A binder for the molybdopterin synthase sulfur carrier subunit of an unclassified Candidatus Bathyarchaeota archaeon faced a mixed chemical problem. The site combined nonpolar side chains, displayed on β-strands, with a border of charged residues and exposed loop backbone. Covering such a surface meant excluding water from the oily groups without depriving the polar ones of partners.

Target sequence: MGKVKVKFFSHLRYATGMKETDMEIDDGEMLIKLIERLIQKFGSNFEDRIKDKETGTLAPFLIMVGQEEISSVNGDLNHRLSNGDVVSLLDPVGGG

Starting minibinder, 88 residues: GPLETVSRLIREVEDDKARAALLFVRAYFRLIREYGGGLSEERAEREFKIFLNDALDDIPEFAEYVEKNGLYDLLVELHMEVAREAAQ

Structure prediction before any mutation:
């Protein structure tokens, strides 16, 4: 059982109403699982920013795990997280 | 080009937190290069400034670095070069 800090930038700050939140994770939990937990926590305002409504898959947005960038579209979303990781999320292409 | 310029700043900066912020800026440039071609110039500039201002607010060491070296306008101009190339 571990904990990560998730930071939100730009439109994701508005979608979640906060700059950051701590999230409990299982040790070695995959990044895609963390994204699913964030959708459950923050609901459709967050989901609508990070998913393509027509395909249901992730839209392009920026994910940083520490200093490592991971593409939301074609990156390794099975990347495993560790206790103390900082995950930064940004949607530079806000839908309005 | 813009990525080479940010990479040089990353190598030169001494503060680890300011360097991490520059790595985030470079990742932003890469995302816009690949997926930002549909943004108007006005929207591309507005969105980058929102991100940049958020990062400056969150990371005092980055804010100090940017202010001391006069880098705000340069970072915006580098981003706009990336955005224009993506739109071609």
């Amino acid at each position: 059982m571990g904990k990560v800090k998730v930071k939100f930038f730009s439109h994701l700050r508005y979608a979640t109403g906060m700059k950051e939140t701590d999230m409990e994770i299982d040790d070695g939990e995959m990044l895609i699982k963390l994204i699913e937990r964030l959708i459950q926590k923050f609901g459709s305002n967050f989901e609508d920013r990070i998913k393509d409504k027509e395909t249901g898959t992730l839209a392009p947005f920026l994910i940083m795990v520490g200093q490592e960038e991971i593409s939301s579209v074609n990156g390794d979303l099975n990347h495993r997280l560790s206790n103390g990781d900082v995950v930064s999320l940004l949607d530079p292409v806000g839908g309005g | 080009g813009p990525l080479e310029t940010v990479s040089r700043l990353i190598r030169e900066v001494e503060d680890d937190k300011a360097r991490a912020a520059l790595l985030f800026v470079r990742a932003y440039f890469r995302l816009i290069r690949e997926y930002g071609g549909g943004l108007s110039e006005e929207r591309a500039e507005r969105e980058f400034k929102i991100f940049l201002n958020d990062a400056l607010d969150d990371i005092p060491e980055f804010a100090e670095y940017v202010e001391k070296n006069g880098l705000y306008d340069l970072l915006v101009e580098l981003h706009m070069e990336v955005a224009r190339e993506a739109a071609q």

All structures and outcomes described here were computed, and none was verified in the laboratory.

In the starting design, the binder's second helix lay across target Phe9, Leu62, Met64, Leu90 and Pro92, while its third helix ran past target Ser10, His11 and Arg13. Each variant was built on the best design so far and compared with it, and only improvements were carried forward.

## Variant 1: position 24

Changing binder phenylalanine 24 to lysine was disfavored by the calculation. From the second helix, the phenylalanine had covered target Phe9, Leu62, Met64, Ser88 and Leu90, whereas lysine rested only against Phe9. The replacement probably left nonpolar surface uncovered while bringing a charge close to it.

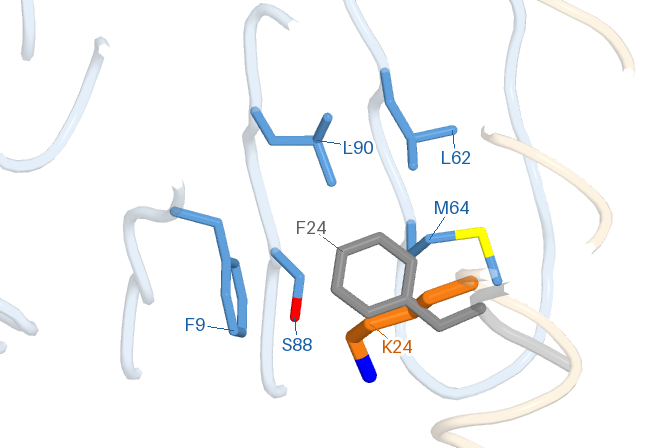
Phenylalanine 24 to lysine, with the old side chain in gray, the new one in orange, and target Phe9, Leu62, Met64, Ser88 and Leu90 in blue. Each close-up shows one of several predicted models, with close polar atoms joined by dashes; the discussion ignores those that don't recur across predictions.

## Variant 2: positions 24 and 31

A variant combining phenylalanine 24 to methionine with leucine 31 to phenylalanine was predicted to bind better, and both replacements were carried forward. Binder Met24 covered less than the ring had, retaining target Phe9 and Leu90. Farther along the helix, Phe31 kept target Phe61 and Pro92, gave up Leu62, and reached Pro60 and Val93. Broader coverage of these loops may have supplied the gain, although neither replacement was made alone.

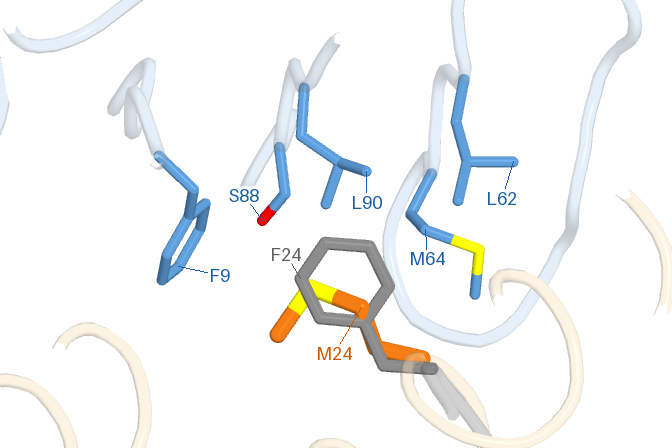
Phenylalanine 24 to methionine, beside target Phe9, Leu62, Met64, Ser88 and Leu90.

## Variant 3: position 47

On the third helix, glutamate 47 to arginine was predicted to be tolerated, without benefit. Both side chains formed a hydrogen bond with target His11, although arginine leaned against target Val93 instead of the histidine. The sign of the charge here appeared to matter little.

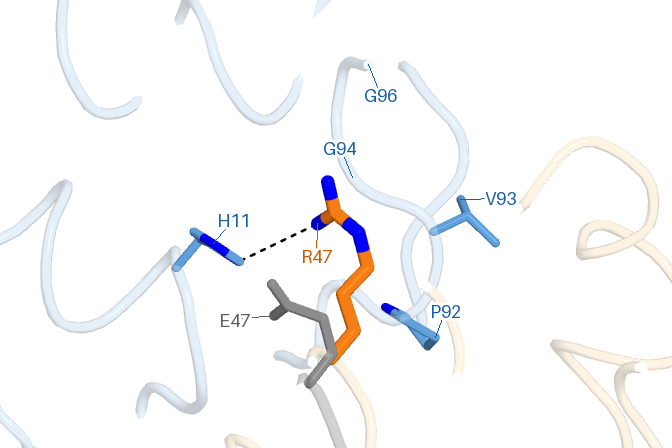
Glutamate 47 to arginine, near target His11, Pro92, Val93, Gly94 and Gly96.

## Variant 4: position 47

Changing glutamate 47 to phenylalanine left the prediction essentially unchanged. The ring lost the hydrogen bond to target His11 but lay against both His11 and Val93. Either that bond contributed little or the new nonpolar contact compensated for it. The binder kept Glu47.

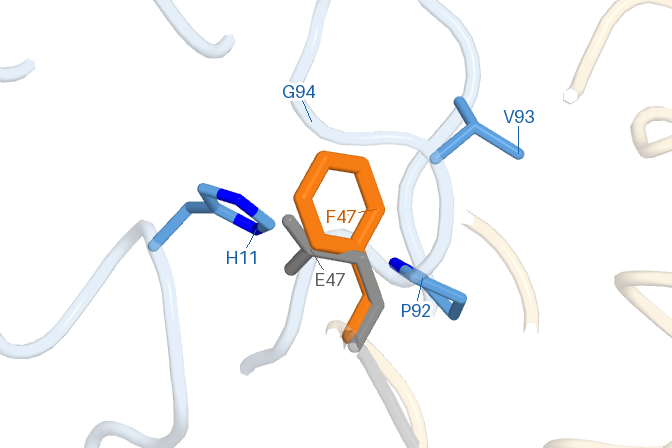
Glutamate 47 to phenylalanine, near target His11, Pro92, Val93 and Gly94.

## Variant 5: positions 50 and 51

Together, isoleucine 50 to valine and phenylalanine 51 to valine underperformed in silico. Binder Val50 settled against target Ser10, which isoleucine had only grazed, but Val51 scarcely reached target Phe9 and Leu90, where the ring had rested. Shortening residue 51 was the likelier cause, though the pairing left this unproven.

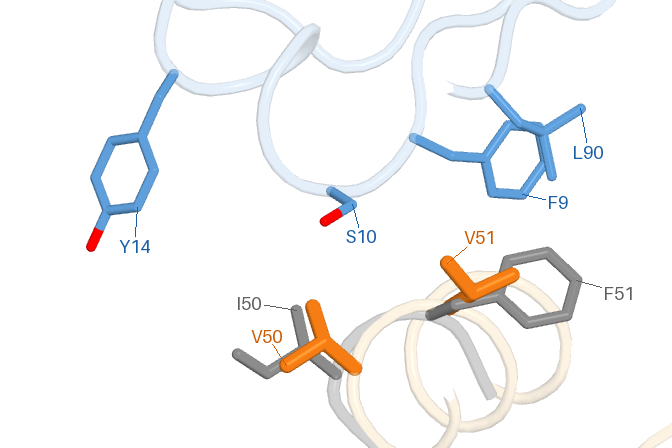
Isoleucine 50 to valine and phenylalanine 51 to valine, with target Phe9, Ser10, Tyr14 and Leu90.

## Variant 6: position 28

The replacement of tyrosine 28 to methionine, in the second helix, was predicted to be damaging. Tyrosine had spanned target Leu90 and Pro92; methionine kept Pro92 but exchanged Leu90 for Leu62. Binder Met24 also lost its contact with Leu90, suggesting that the ring helped organize the packing around that target residue.

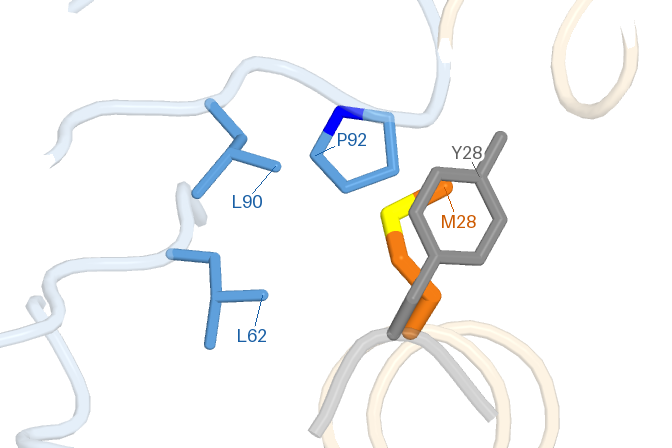
Tyrosine 28 to methionine, beside target Leu62, Leu90 and Pro92.

## Variant 7: position 23

Changing leucine 23 to tyrosine made no appreciable difference to the calculation. Either side chain lay against target Gln67, and a new contact between binder Ala27 and target Met64 brought no evident advantage. Leucine stayed.

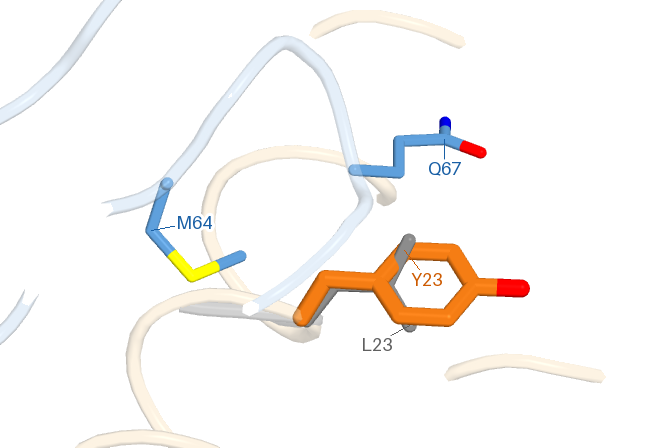
Leucine 23 to tyrosine, near target Met64 and Gln67.

## Variant 8: position 19

The variant changing arginine 19 to leucine outperformed its parent in silico and became the best design so far. Both side chains, early in the second helix, merely brushed target Gln67. Elsewhere, binder Asp58 switched its salt bridge from target Lys7 to Arg13, while binder Asp54 and Asp57 lost polar links to target Ser10 and Lys19, respectively. These contacts did not readily explain the improvement.

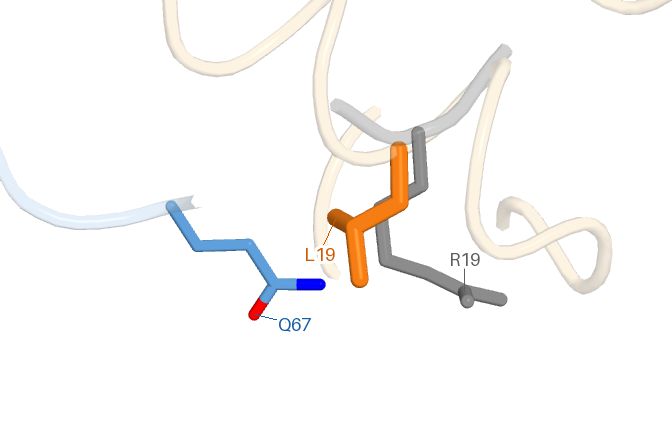
Arginine 19 to leucine, near target Gln67.

## Variant 9: positions 35 and 55

Pairing tyrosine 35 to phenylalanine with alanine 55 to asparagine was strongly disfavored. Binder Phe35 retained target Pro60 and added Val73. Asn55, like the alanine before it, only skimmed target Phe9, but binder Phe51 lost its hold on that ring. A polar amide may have disturbed this nonpolar corner, although its effect could not be separated from removal of the tyrosine hydroxyl.

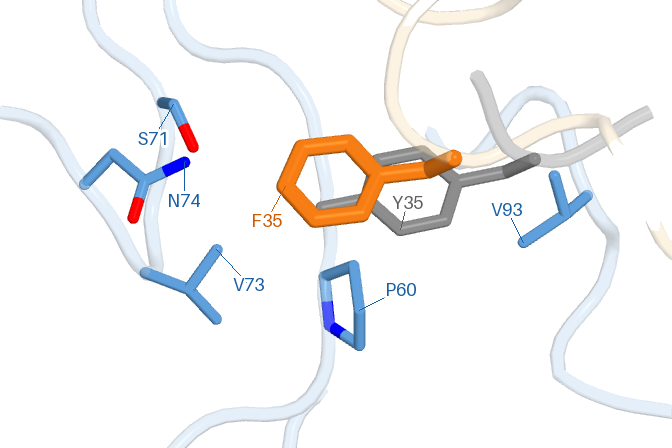
Tyrosine 35 to phenylalanine, with target Pro60, Ser71, Val73, Asn74 and Val93.

## Variant 10: position 24

With a change of methionine 24 to glutamate, the design was predicted to bind far worse. Methionine had by now been in contact with target Phe9, Met64 and Leu90. Glutamate kept only Phe9 of these and formed a hydrogen bond to target Ser88, which probably could not repay the cost of stripping water from a carboxylate. Charges of both signs had now fared poorly here.

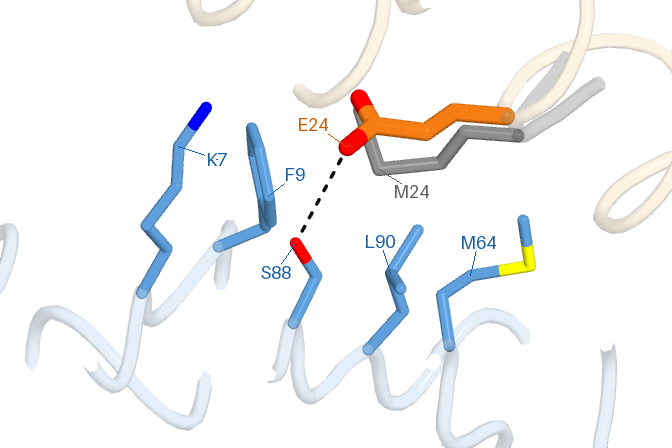
Methionine 24 to glutamate, among target Lys7, Phe9, Met64, Ser88 and Leu90.

## Variant 11: positions 31 and 32

The combination of phenylalanine 31 to isoleucine and isoleucine 32 to asparagine underperformed by a wide margin in silico. Binder Ile31 still met target Pro60, Phe61 and Pro92, but not Leu62 or Val93, both of which the ring reached in the best design so far. Residue 32 remained at the fringe of the interface, and other losses included the contact of binder Tyr28 with target Pro92. Reduced loop coverage and the low helix propensity of asparagine could each have contributed.

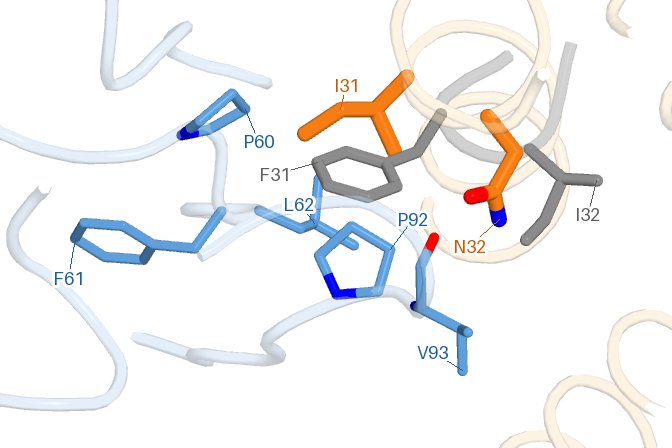
Phenylalanine 31 to isoleucine and isoleucine 32 to asparagine, beside target Pro60, Phe61, Leu62, Pro92 and Val93.

## Variant 12: position 31

Made alone, phenylalanine 31 to serine was disfavored by the calculation. Serine touched target Leu62 and Pro92 but relinquished Pro60, Phe61 and Val93. Polar contacts regained along the binder's third helix did not rescue the variant, supporting the inference that this part of the target suited a large nonpolar side chain.

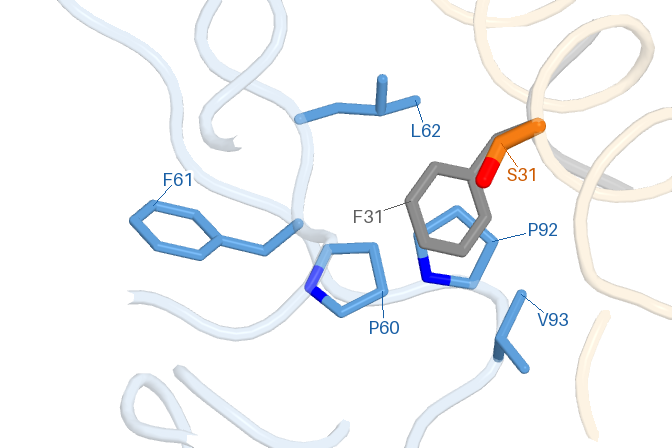
Phenylalanine 31 to serine, beside target Pro60, Phe61, Leu62, Pro92 and Val93.

## Variant 13: position 16

Changing aspartate 16 to asparagine was neutral in silico and was not retained. Both residues made only glancing contact with target Gln67, and the rest of the interface was unaltered. The charge at this peripheral position seemed dispensable.

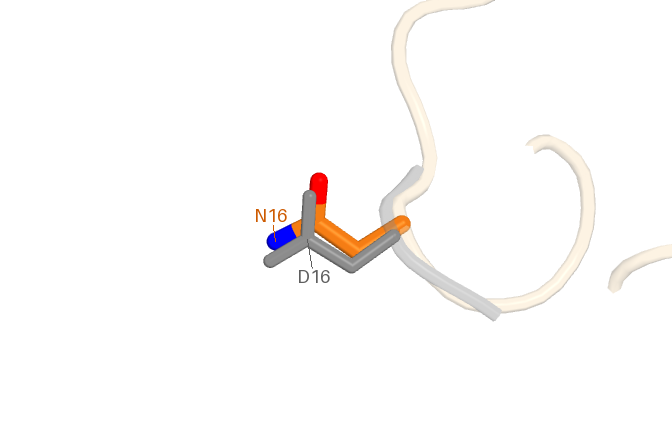
Aspartate 16 to asparagine, with no target residue near enough to be drawn.

## Variant 14: position 39

In a binder loop, leucine 39 to lysine was predicted to be tolerated but offered no gain. Lysine preserved the contact with target Val93 and donated a hydrogen bond to the backbone of target Pro92. Meanwhile, binder Arg43 lost its bond to the Val93 backbone, so one interaction may simply have offset the other.

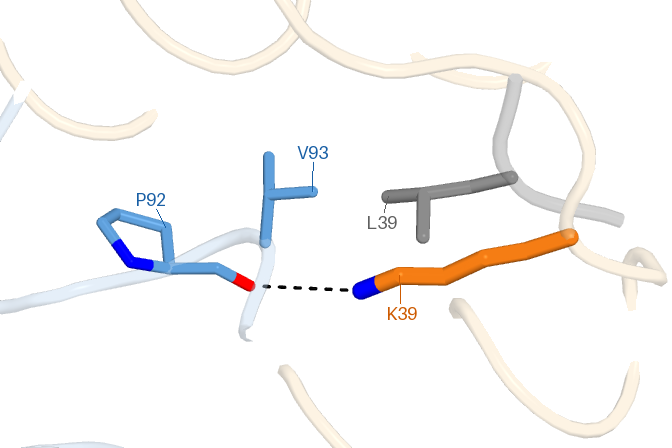
Leucine 39 to lysine, next to target Pro92 and Val93.

## Variant 15: position 58

On the third helix, aspartate 58 to serine was predicted to be advantageous and was carried forward. Aspartate had formed a salt bridge with target Arg13. Serine instead formed a hydrogen bond to Arg13, nestled against target Phe9, and bonded through its own backbone to target Lys7. Binder Asp54 also gained hydrogen bonds with target Ser10 and Arg13. A small, uncharged polar group plausibly fitted this boundary between aromatic and basic residues better than a carboxylate did.

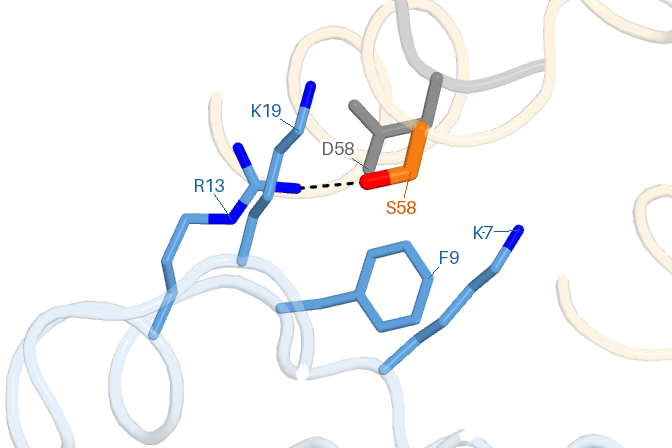
Aspartate 58 to serine, among target Lys7, Phe9, Arg13 and Lys19.

## Variant 16: positions 24 and 43

Combining methionine 24 to lysine with arginine 43 to isoleucine was predicted to be severely damaging. The binder shifted on the target, with Lys24 retaining target Met64 but losing Phe9 and Leu90. Binder Ile43 found no consistent partner, whereas arginine had bonded to the backbone of target Val93. The result agreed with the earlier penalties for charge at position 24, although both replacements may have contributed.

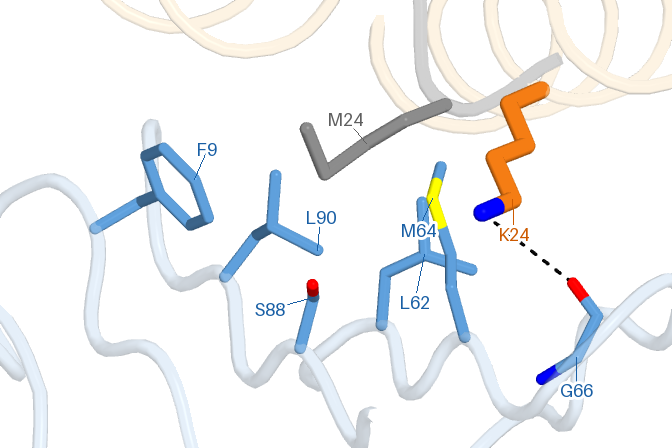
Methionine 24 to lysine, with target Phe9, Leu62, Met64, Gly66, Ser88 and Leu90.

## Variant 17: position 28

A change of tyrosine 28 to isoleucine gave a design predicted to bind worse. Isoleucine still touched target Leu90 and Pro92, but binder Met24 lost Leu90, and binder Asp54 and Ala55 lost target Phe9. As with methionine at this position, nonpolar character alone seemed insufficient; the shape of tyrosine may have supported neighboring contacts.

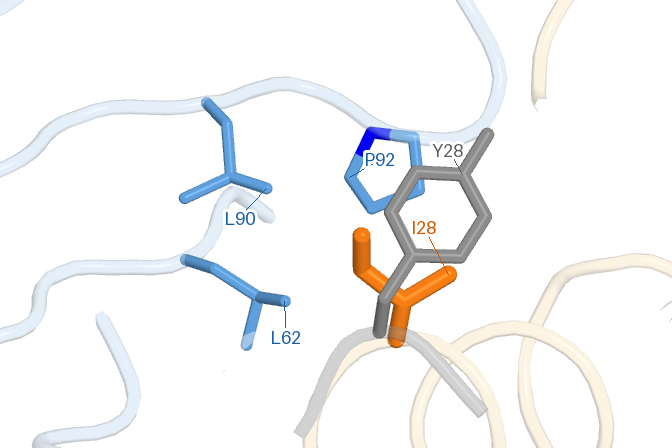
Tyrosine 28 to isoleucine, beside target Leu62, Leu90 and Pro92.

## Variant 18: position 23

The replacement of leucine 23 to methionine was neither favored nor disfavored. Methionine lay against target Gln67 just as leucine and tyrosine had, suggesting that this edge of the site demanded no particular shape. Leucine again remained.

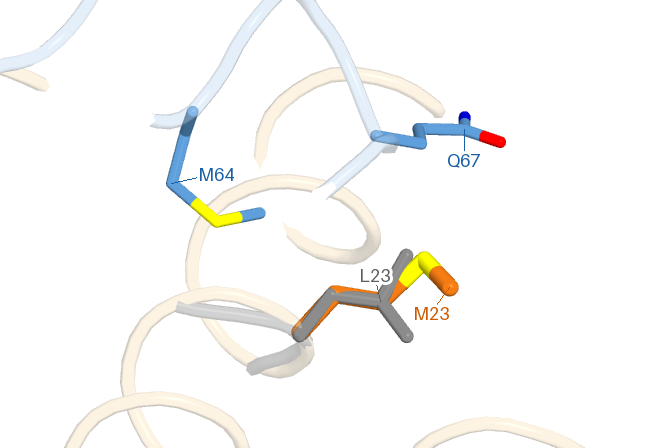
Leucine 23 to methionine, near target Met64 and Gln67.

## Variant 19: positions 27 and 54

Alanine 27 to leucine, together with aspartate 54 to tryptophan, was heavily disfavored by the calculation. The binder could not be placed reliably, so new contacts could not be assigned. Binder Ala27 had fitted against target Leu62 and Glu69, where leucine may have been too bulky. Binder Asp54 had touched target Phe9, bonded to the Ser10 backbone and paired with the charge of Arg13, a set of roles that tryptophan could not fully assume. Either replacement might have been responsible.

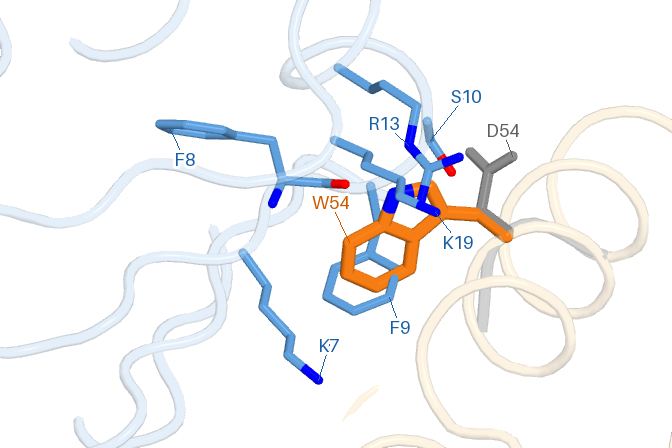
Aspartate 54 to tryptophan, superimposed on the earlier design's pose, with target Lys7, Phe8, Phe9, Ser10, Arg13 and Lys19.

## The resulting design

The best design overall was variant 15, which carried arginine 19 to leucine, phenylalanine 24 to methionine, leucine 31 to phenylalanine and aspartate 58 to serine. It was predicted to bind far better than the starting design, and its interface was modelled with confidence.

Final sequence: GPLETVSRLIREVEDDKALAALLMVRAYFRFIREYGGGLSEERAEREFKIFLNDALDSIPEFAEYVEKNGLYDLLVELHMEVAREAAQ

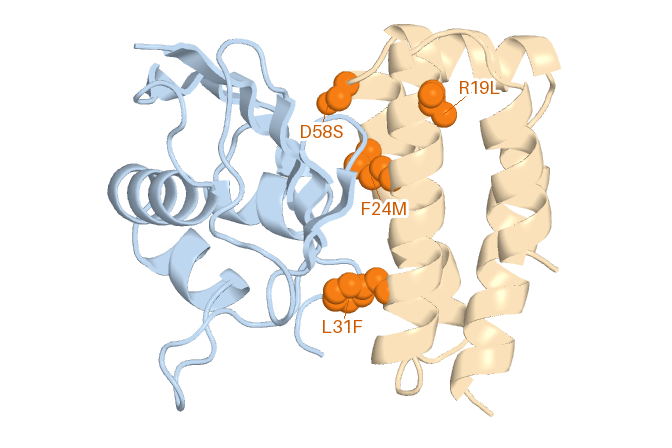
The whole final complex, with the target in pale blue, the binder in pale orange, and side chains that differ from the start as orange spheres.

The predictions favored a binder with a continuous nonpolar center. Met24 covered target Phe9, Met64 and Leu90, flanked by aromatic residues: Tyr28 over target Leu90 and Pro92, Phe31 against the target loops bearing Pro60 and Val93, and probably Phe51 over target Phe9 and Leu90. At the basic border, they favored a small, neutral hydrogen-bonding residue, serine, at binder position 58, while Asp54 and Asp57 supplied salt bridges to target Arg13. Leucine was preferred to arginine at binder position 19 for unclear reasons, and positions 16, 23, 39 and 47 accepted the replacements tried.

The clearest things to avoid in the binder, according to the predictions, were a charge of either sign at position 24, an aliphatic substitute for Tyr28, and a small polar residue at position 31. Paired replacements also cautioned, less conclusively, against shrinking Phe51, placing asparagine at position 32 or 55, and adding bulk at position 27 or 54.